A nanobody against a response regulatory domain

The starting design is a nanobody that sits with its three CDR loops and part of its framework against a response regulatory domain-containing protein from Pseudomonadota.

Target sequence: MTRATILVIEDDDASRQLVTYLLEAAGHRVLAAENGAVGVRIALAESPDIILCDLQMPVMNGYEVARSLRTSMLWRVVPLVAVTAFSMPGDREKALDVGFNDHLSKPITPETFVQQVEAFLGPPFNPPAEG

Starting nanobody: QVQLVESGGGSVQAGGSLRLSCAASGSTYSIRPTGWFRQAPGKEREGVAALRRSSGTTYYANSVKGRFTVSLDNAKNTVYLQMNSLKPEDTALYYCAAILAGGRSSDDPEKNYYWGQGTQVTVSA

Folding the sequences together gives this model.
């Protein structure tokens, strides 16, 4: 089992605490941010393995988080996953256009949430064969 | 402390191939994504390819997809850029760069990267 560093960007205190609890109980290191601006600063400082980010937040929303992080090549290989309920046509396309890899639907399902997040981390890493 | 040293640059005719190496030394356990950037004379530096060491996930600039491959030899702490079907427009100084955990110093993503010194690639017609 591979421990990951996971950044959670979520402005709702209860939601942020639940997500943190579930992921830590599974053995992951969780970094939490209450808005997008704090989230970007933590991402740049800590280099998480995956970022879970709500789309609708005050101060700096999830679309702005994606634009900020995706300005440079190395950040494009870090999974950025929206945690949201898409409610309007085109919402998913907008998220993908600004650089989100995919989404997890709200409300989260505690029984399956960790497995869903771990799926974005990919299989356990083995060194690529040369050539 | 991490040092990145590029090698493998040189001159080649259009259609040829080169393999660049980015060897990492020092506190390599802190290294996260690693990748390649290039800067042609008079142009802005641009990203070429990136690799996430923990998963092997890769990303390529559209201009190099299908021709360039980034890979990792974890035992040697070396990231490679295999460049095939080279074109004159690929001529540039190629830099290796990496993100390190705990290395925050700026709100600008690229100012937080650790950079190598660069290796020149010249592709002639």
């Amino acid at each position: 089992m591979t421990r990951a560093t996971i950044l959670v960007i979520e402005d709702d205190d209860a939601s942020r605490q639940l997500v943190t609890y579930l992921l830590e109980a599974a053995g992951h290191r969780v970094l939490a941010a209450e808005n997008g601006a704090v989230g970007v600063r933590i991402a740049l400082a800590e280099s998480p393995d995956i970022i879970l980010c709500d789309l609708q937040m005050p101060v700096m929303n999830g679309y702005e988080v994606a634009r900020s992080l995706r300005t440079s090549m190395l950040w494009r290989v870090v999974p950025l996953v929206a945690v949201t309920a898409f409610s309007m046509p085109g919402d998913r396309e907008k998220a993908l256009d600004v650089g989100f890899n995919d989404h997890l639907s709200k409300p989260i399902t505690p029984e399956t949430f960790v497995q869903q997040v771990e799926a974005f981390l990919g299989p356990p890493f083995n060194p690529p064969a040369e050539g | 402390q991490v040092q990145l040293v590029e090698s493998g640059g040189g001159s080649v005719q259009a259609g040829g191939s080169l393999r660049l190496s980015c060897a990492a030394s020092g506190s390599t356990y802190s290294i996260r994504p690693t990748g390649w950037f290039r800067q042609a004379p008079g142009k802005e530096r641009e990203g070429v390819a990136a690799l996430r060491r923990s998963s092997g996930t890769t990303y390529y600039a559209n201009s190099v997809k299908g021709r360039f491959t980034v890979s990792l030899d974890n035992a040697k702490n070396t990231v490679y850029l295999q460049m095939n079907s080279l074109k004159p427009e690929d001529t540039a100084l190629y830099y290796c760069a990496a993100i390190l955990a705990g290395g925050r110093s700026s709100d600008d993503p690229e100012k937080n990267y650790y950079w190598g010194q660069g290796t020149q690639v010249t592709v002639s017609a």

Residues are numbered sequentially along each chain, not by an antibody scheme. All structures and outcomes here are predictions, with no experiment behind them.

The binder's P33, F37, A50, Y59, I99 and Y113 gather around a largely hydrophobic helical stretch of the target, M73 to V77. The CDR3 backbone hydrogen bonds to the target's A45 and S47, at the end of another helix and in the loop after it. Each mutant below is compared with the parent sequence, meaning the best design up to that point.

What happens with A50->I and G56->K, both in CDR2? The modelled interface deteriorates sharply. The binder's A50 lay against the target's M73, L74 and V77, whereas isoleucine reaches only V77. The nanobody shifts, K56 finds the target's F125, and the binder's P33 leaves L74 and V77. A branched side chain may be too bulky at 50, though the lysine could also drive the shift.

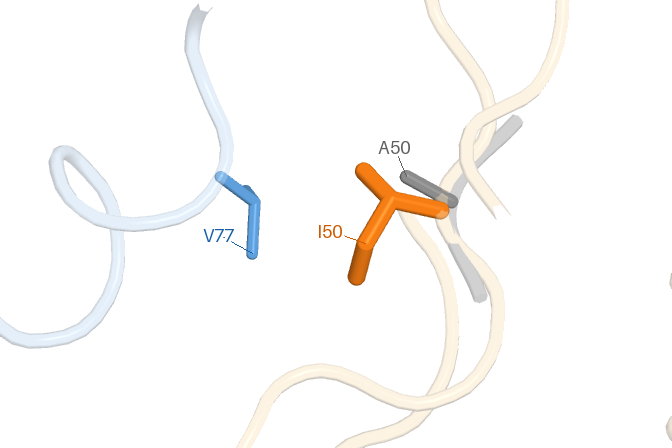
A50->I beside the target's V77, with the old binder laid onto the new pose, the old side chain gray, the new one orange and target residues blue. Throughout, dashed lines are the polar contacts of just the one model drawn; the text goes by what most predictions agree on, which may be fewer bonds.

How does the design fare with R32->Y in CDR1 and R53->L in CDR2? Predicted affinity falls steeply, and the mutant cannot be placed reliably on the target. The binder's R32 rested on the target's S47, while R53 had no stable partner. A flexible, positive side chain may suit this spot near the target's acidic D49 better than a ring does.

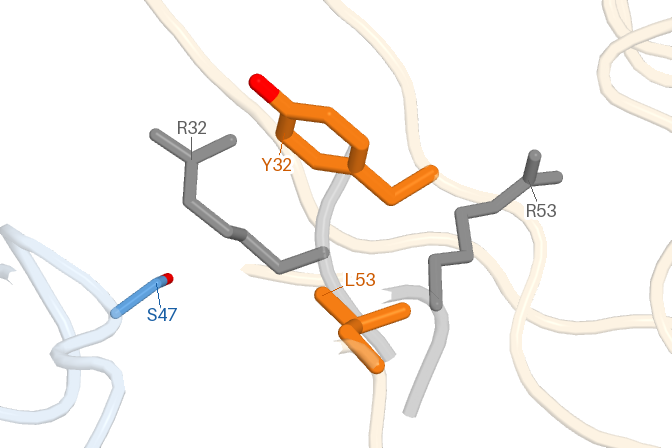
R32->Y and R53->L with the target's S47, the mutant laid onto the earlier pose.

What about I99->R with E110->D, both in CDR3? Predicted binding is much weaker, with no trustworthy arrangement of the complex. The binder's I99 lay against the target's L74 and W75, and E110 hydrogen bonded to S72. Arginine brings charge to a greasy patch and aspartate has a shorter reach, so either could contribute.

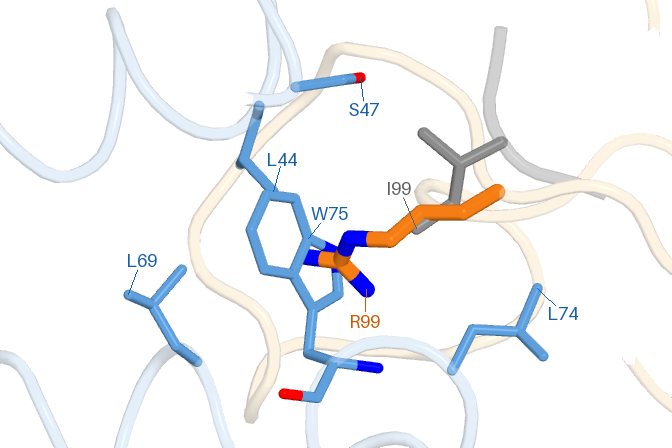
I99->R among the target's L44, S47, L69, L74 and W75, the mutant laid onto the earlier pose.

And if I99->R is paired with Y59->F in CDR2? This mutant is far inferior by the score, and its position is again uncertain. The binder's Y59 touched the target's M73 and R76 and hydrogen bonded to R76, and phenylalanine lacks the hydroxyl for such a bond. The shared arginine is a suspect in this parent sequence, but it has not been tested alone.

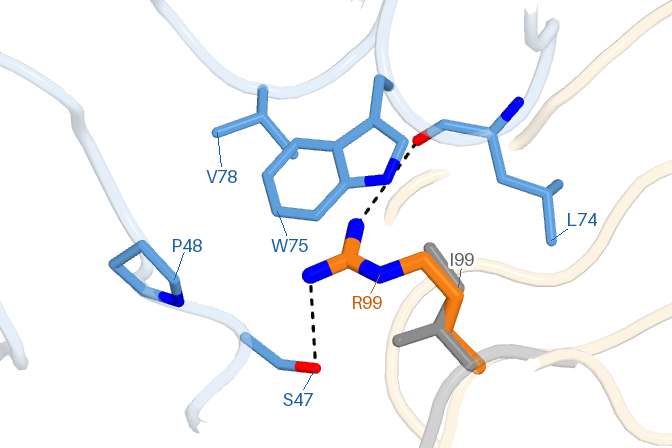
I99->R with the target's S47, P48, L74, W75 and V78.

What comes of R52->N in CDR2 with I99->L in CDR3? The modelled interface improves, and this mutant becomes the parent sequence. The binder's R52 reached to the target's P79 and the backbone of D49. The shorter asparagine bonds to the backbone of V77 instead, while still resting against that residue. Leucine keeps the hydrophobic contact with L74 and W75. The binder's N112 also gains a bond to the target's L44 backbone, though Y59 loses its bond to R76. The two substitutions share the credit.

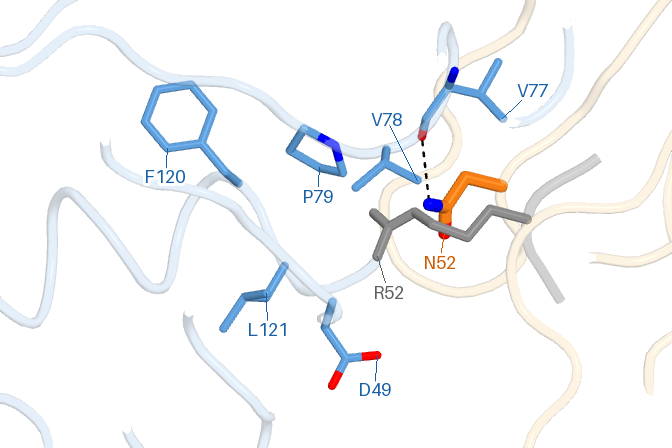
R52->N near the target's D49, V77, V78 and P79.

Is there room for G35->L in CDR1 together with L51->T in CDR2? Predicted affinity decreases greatly, and no dependable binding mode emerges. The binder's G35 only grazed the target's M73 and L74, and L51 grazed V77. Leucine may fill space that the target's helix needs, while threonine may weaken the nanobody's own packing.

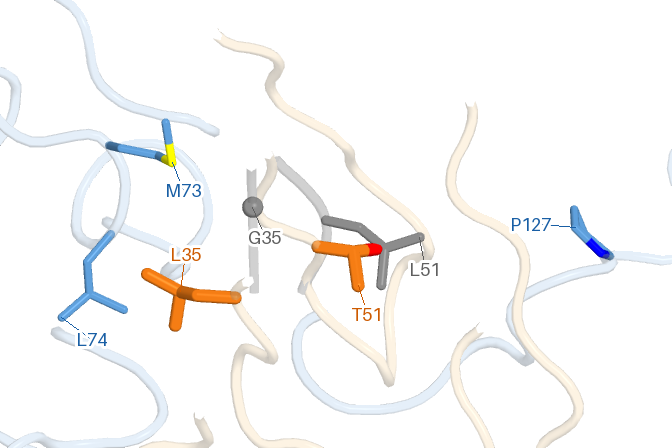
G35->L and L51->T with the target's M73, L74 and P127.

How do A50->T in CDR2 and A98->V in CDR3 compare with the two alanines? Predicted binding is far weaker, and the model cannot settle on a placement. The binder's A50 sat against the target's M73 and V77, with A98 just brushing L74. Both replacements branch close to the backbone, which plausibly crowds a close fit.

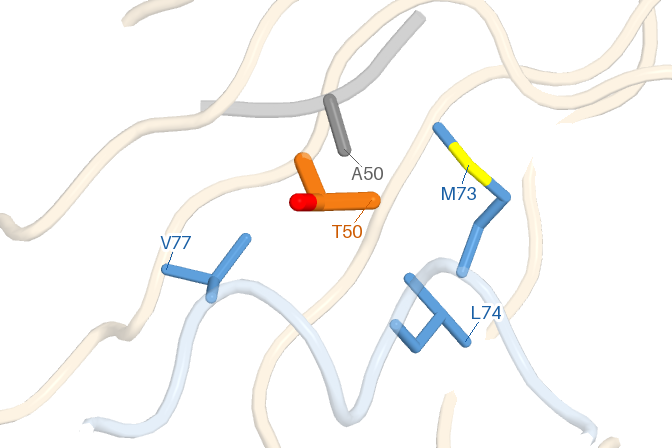
A50->T facing the target's M73, L74 and V77.

What follows from E110->D and Y113->H in CDR3? Predicted affinity falls. The binder's E110 hydrogen bonded to the target's S72, which the shorter aspartate hardly reaches. Histidine keeps the tyrosine's bond to S72 and its contact with L74, but loses the bond to the L74 backbone. Reach seems to matter here, and new CDR2 contacts with the target's D49 and P79 do not compensate.

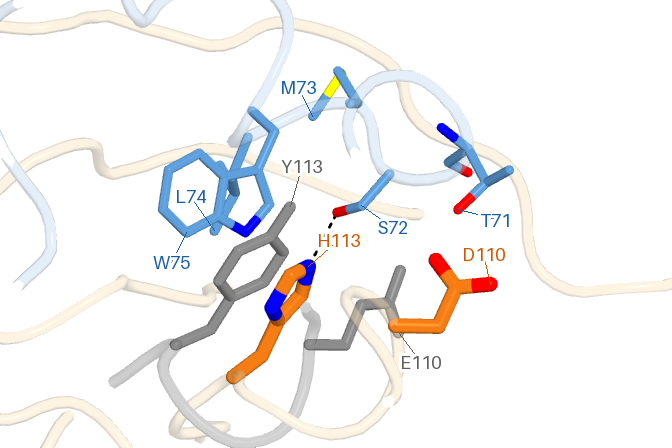
Y113->H and E110->D beside the target's S72, M73, L74 and W75.

What do L51->F in CDR2 and G103->M in CDR3 bring? The mutant is inferior by the score. Before and after, the binder's position 51 merely skims the target's V77, and 103 skims A45 and E46. The added bulk buys no firm contact and the nanobody shifts, but the contacts do not reveal which substitution is responsible.

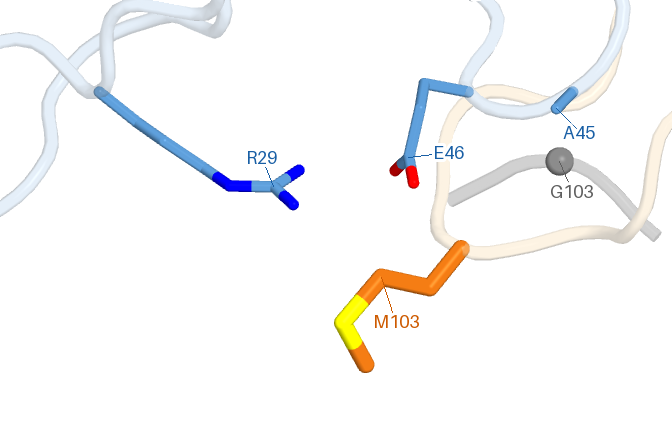
G103->M near the target's R29, A45 and E46, with the old binder laid onto the new pose.

How does CDR3 respond to L99->P and S105->K? The modelled interface deteriorates. Proline holds the target's L74 but loses W75, and lysine gives up the serine's faint contact with A45. The binder's P33 also leaves the target's V77, and Y113 loses its bond to the L74 backbone. Proline is probably too short and rigid to cover what leucine did.

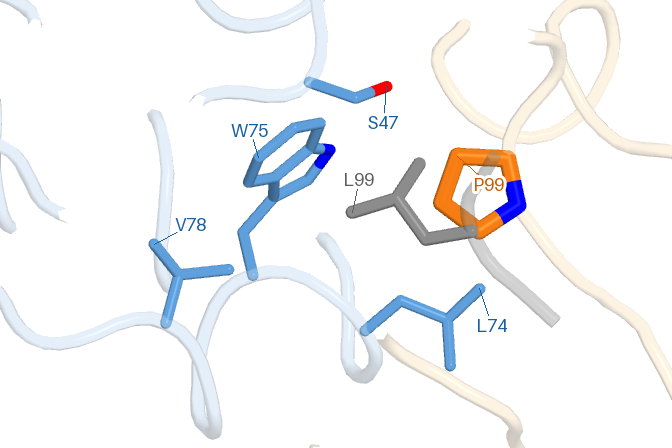
L99->P with the target's S47, L74, W75 and V78.

What is the effect of P33->L in CDR1 with G103->W in CDR3? Predicted affinity drops steeply, leaving no convincing complex. The binder's P33 lay against the target's L74 and V77, and G103 passed lightly over A45 and E46. Both side chains grow where the chains already meet, so crowding is a reasonable guess.

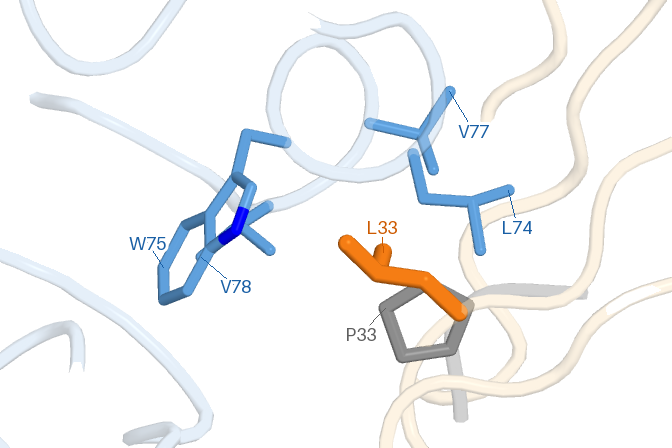
P33->L against the target's L74, W75, V77 and V78, the mutant laid onto the earlier pose.

Where do A50->Y in CDR2 and L99->V in CDR3 lead? Predicted binding is much weaker, and the orientation is unresolved. Tyrosine puts a large ring where alanine met the target's M73 and V77, and valine shortens the side chain that covered L74 and W75. Three larger residues at the binder's position 50 have now accompanied large losses, which suggests a tight space, although each came with a second substitution.

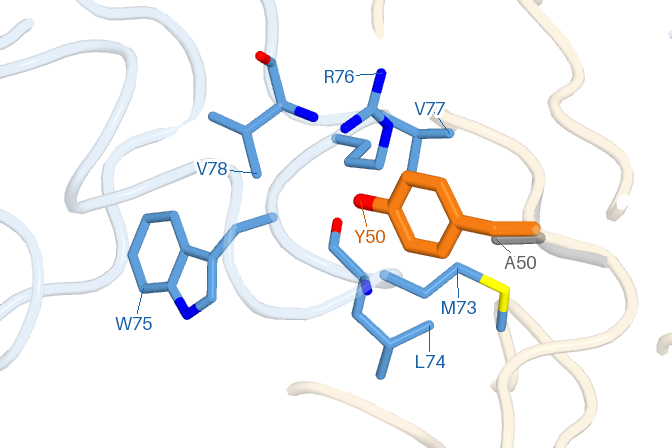
A50->Y against the target's M73 to V78, the mutant laid onto the earlier pose.

What of T34->A in CDR1 with D107->L in CDR3? Predicted affinity decreases. The binder's position 34 stays on the fringe of the target's L74. Leucine at 107 rests on the target's R41, whereas aspartate only brushed L44. However, the binder's P33 loses V77 and F37 loses L74, so removing the threonine may unsettle neighbours that grip the hydrophobic stretch.

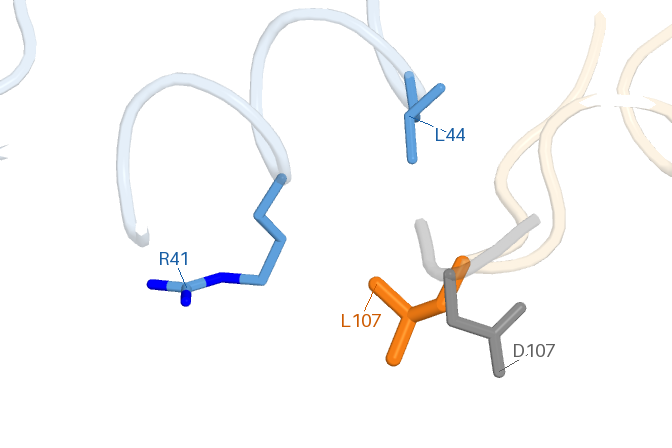
D107->L beside the target's R41 and L44.

How does the interface take L99->E and Y113->M in CDR3? It deteriorates severely in the model, with no reliable fit. Glutamate brings a negative charge to the target's L74 and W75. Methionine cannot reproduce the tyrosine's hydrogen bonds to the target's S72 and L74 backbone. Two supports of the same patch change at once, so their effects cannot be separated.

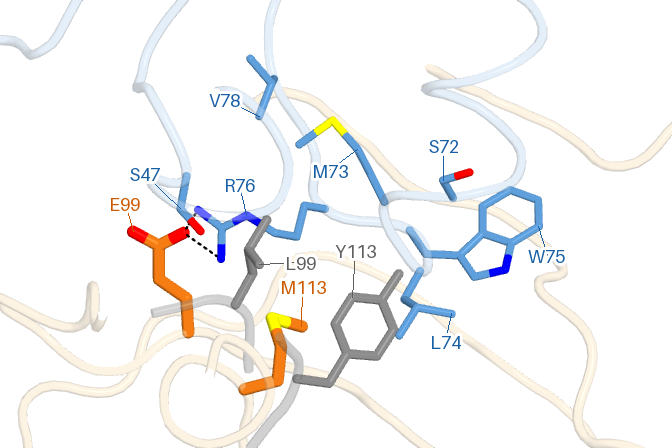
Y113->M and L99->E around the target's S47, S72, L74 and W75.

And D107->L combined with P33->A in CDR1? Predicted affinity rises, and both substitutions enter the parent sequence. The binder's L107 again rests on the target's R41. Alanine touches L74 and V77 more lightly than proline did, yet the binder's A50 regains L74 and Y59 recovers its bond to R76, while T57 and Y113 give up some contact. The smaller residue may let the target's helix settle more closely. Since D107->L also appeared in a losing mutant, its partner evidently matters.

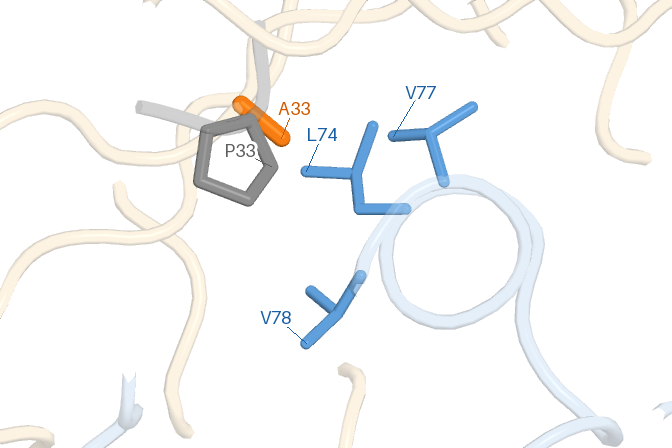
P33->A beside the target's L74, V77 and V78.

What happens with T57->I in CDR2 and L99->R in CDR3? Predicted binding is about the same, and the parent sequence stays. Isoleucine firms up a faint contact with the target's V77. Arginine still lies along L74 and W75, presumably using its long nonpolar stem, and hydrogen bonds to S47 and the L74 backbone. These gains are perhaps offset as the binder's R32 loses the target's S47 and D49, and G103 its bond to A45. Arginine at 99 can therefore be tolerated in some settings.

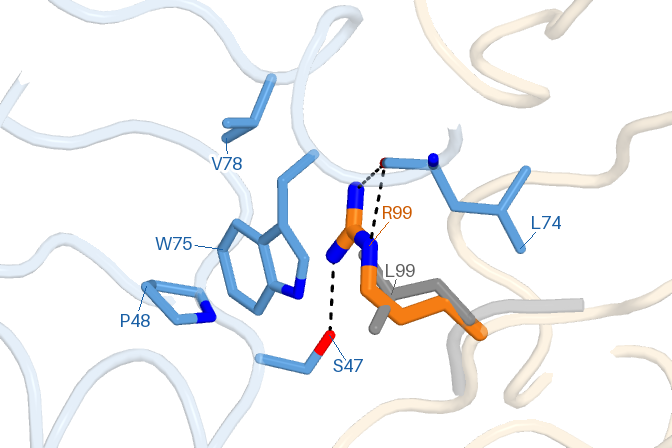
L99->R among the target's S47, P48, L74, W75 and V78.

What results from R53->W in CDR2 and R104->G in CDR3? Predicted affinity increases, and the mutant replaces the parent sequence. The binder's R104 only skimmed the target's L44 and A45, whereas glycine makes a backbone-to-backbone hydrogen bond with A45, probably because the loop can bend closer. The binder's R32 gains contact with S47, and L107 leaves R41. Tryptophan has no lasting contact where arginine brushed the target's F125, so glycine is the likelier contributor, though it is not isolated.

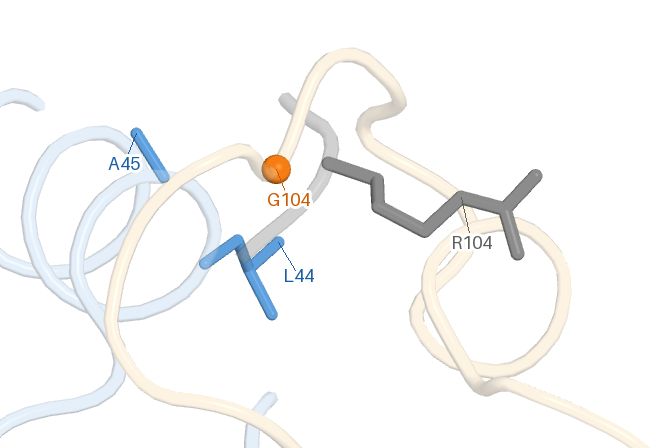
R104->G next to the target's L44 and A45.

This mutant is the best design overall, far superior to the start by the score, and its interface is modelled with confidence. It carries P33->A, R52->N, R53->W, I99->L, R104->G and D107->L.

Final sequence: QVQLVESGGGSVQAGGSLRLSCAASGSTYSIRATGWFRQAPGKEREGVAALNWSSGTTYYANSVKGRFTVSLDNAKNTVYLQMNSLKPEDTALYYCAALLAGGGSSLDPEKNYYWGQGTQVTVSA

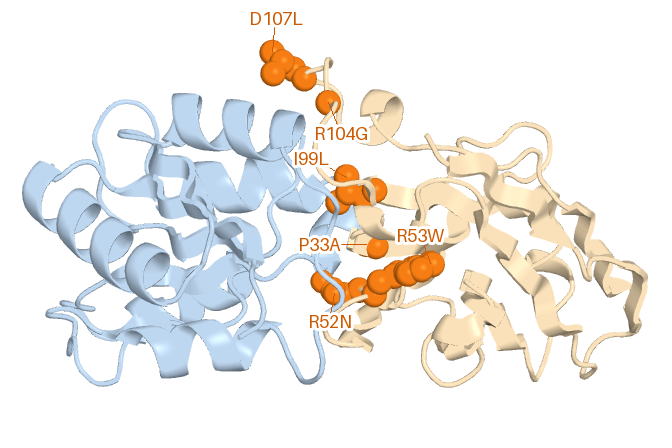
The final complex, with the target pale blue, the binder pale orange and the side chains that differ from the start as orange spheres.

The predictions favor a binder that covers the target's M73, L74, W75 and V77 with close hydrophobic contact. On the binder, that means aromatic residues at 37, 59 and 113, leucine at 99, and small residues at 33, 35 and 50. Around this core they favor polar groups with the right reach: N52 to the target's V77 backbone, N112 to its L44 backbone, Y113 to S72, and R32 bonding to the S47 backbone and forming a salt bridge with D49. Glycines at the binder's 102 to 104 let CDR3 pair its backbone with the target's A45 and E46.

With the caution that every substitution was tested in a pair, the predictions argue against bulk at the binder's 33, 35, 50 and 103, against shorter or acidic residues at 99, and against shortening E110 or giving up the tyrosine at 113.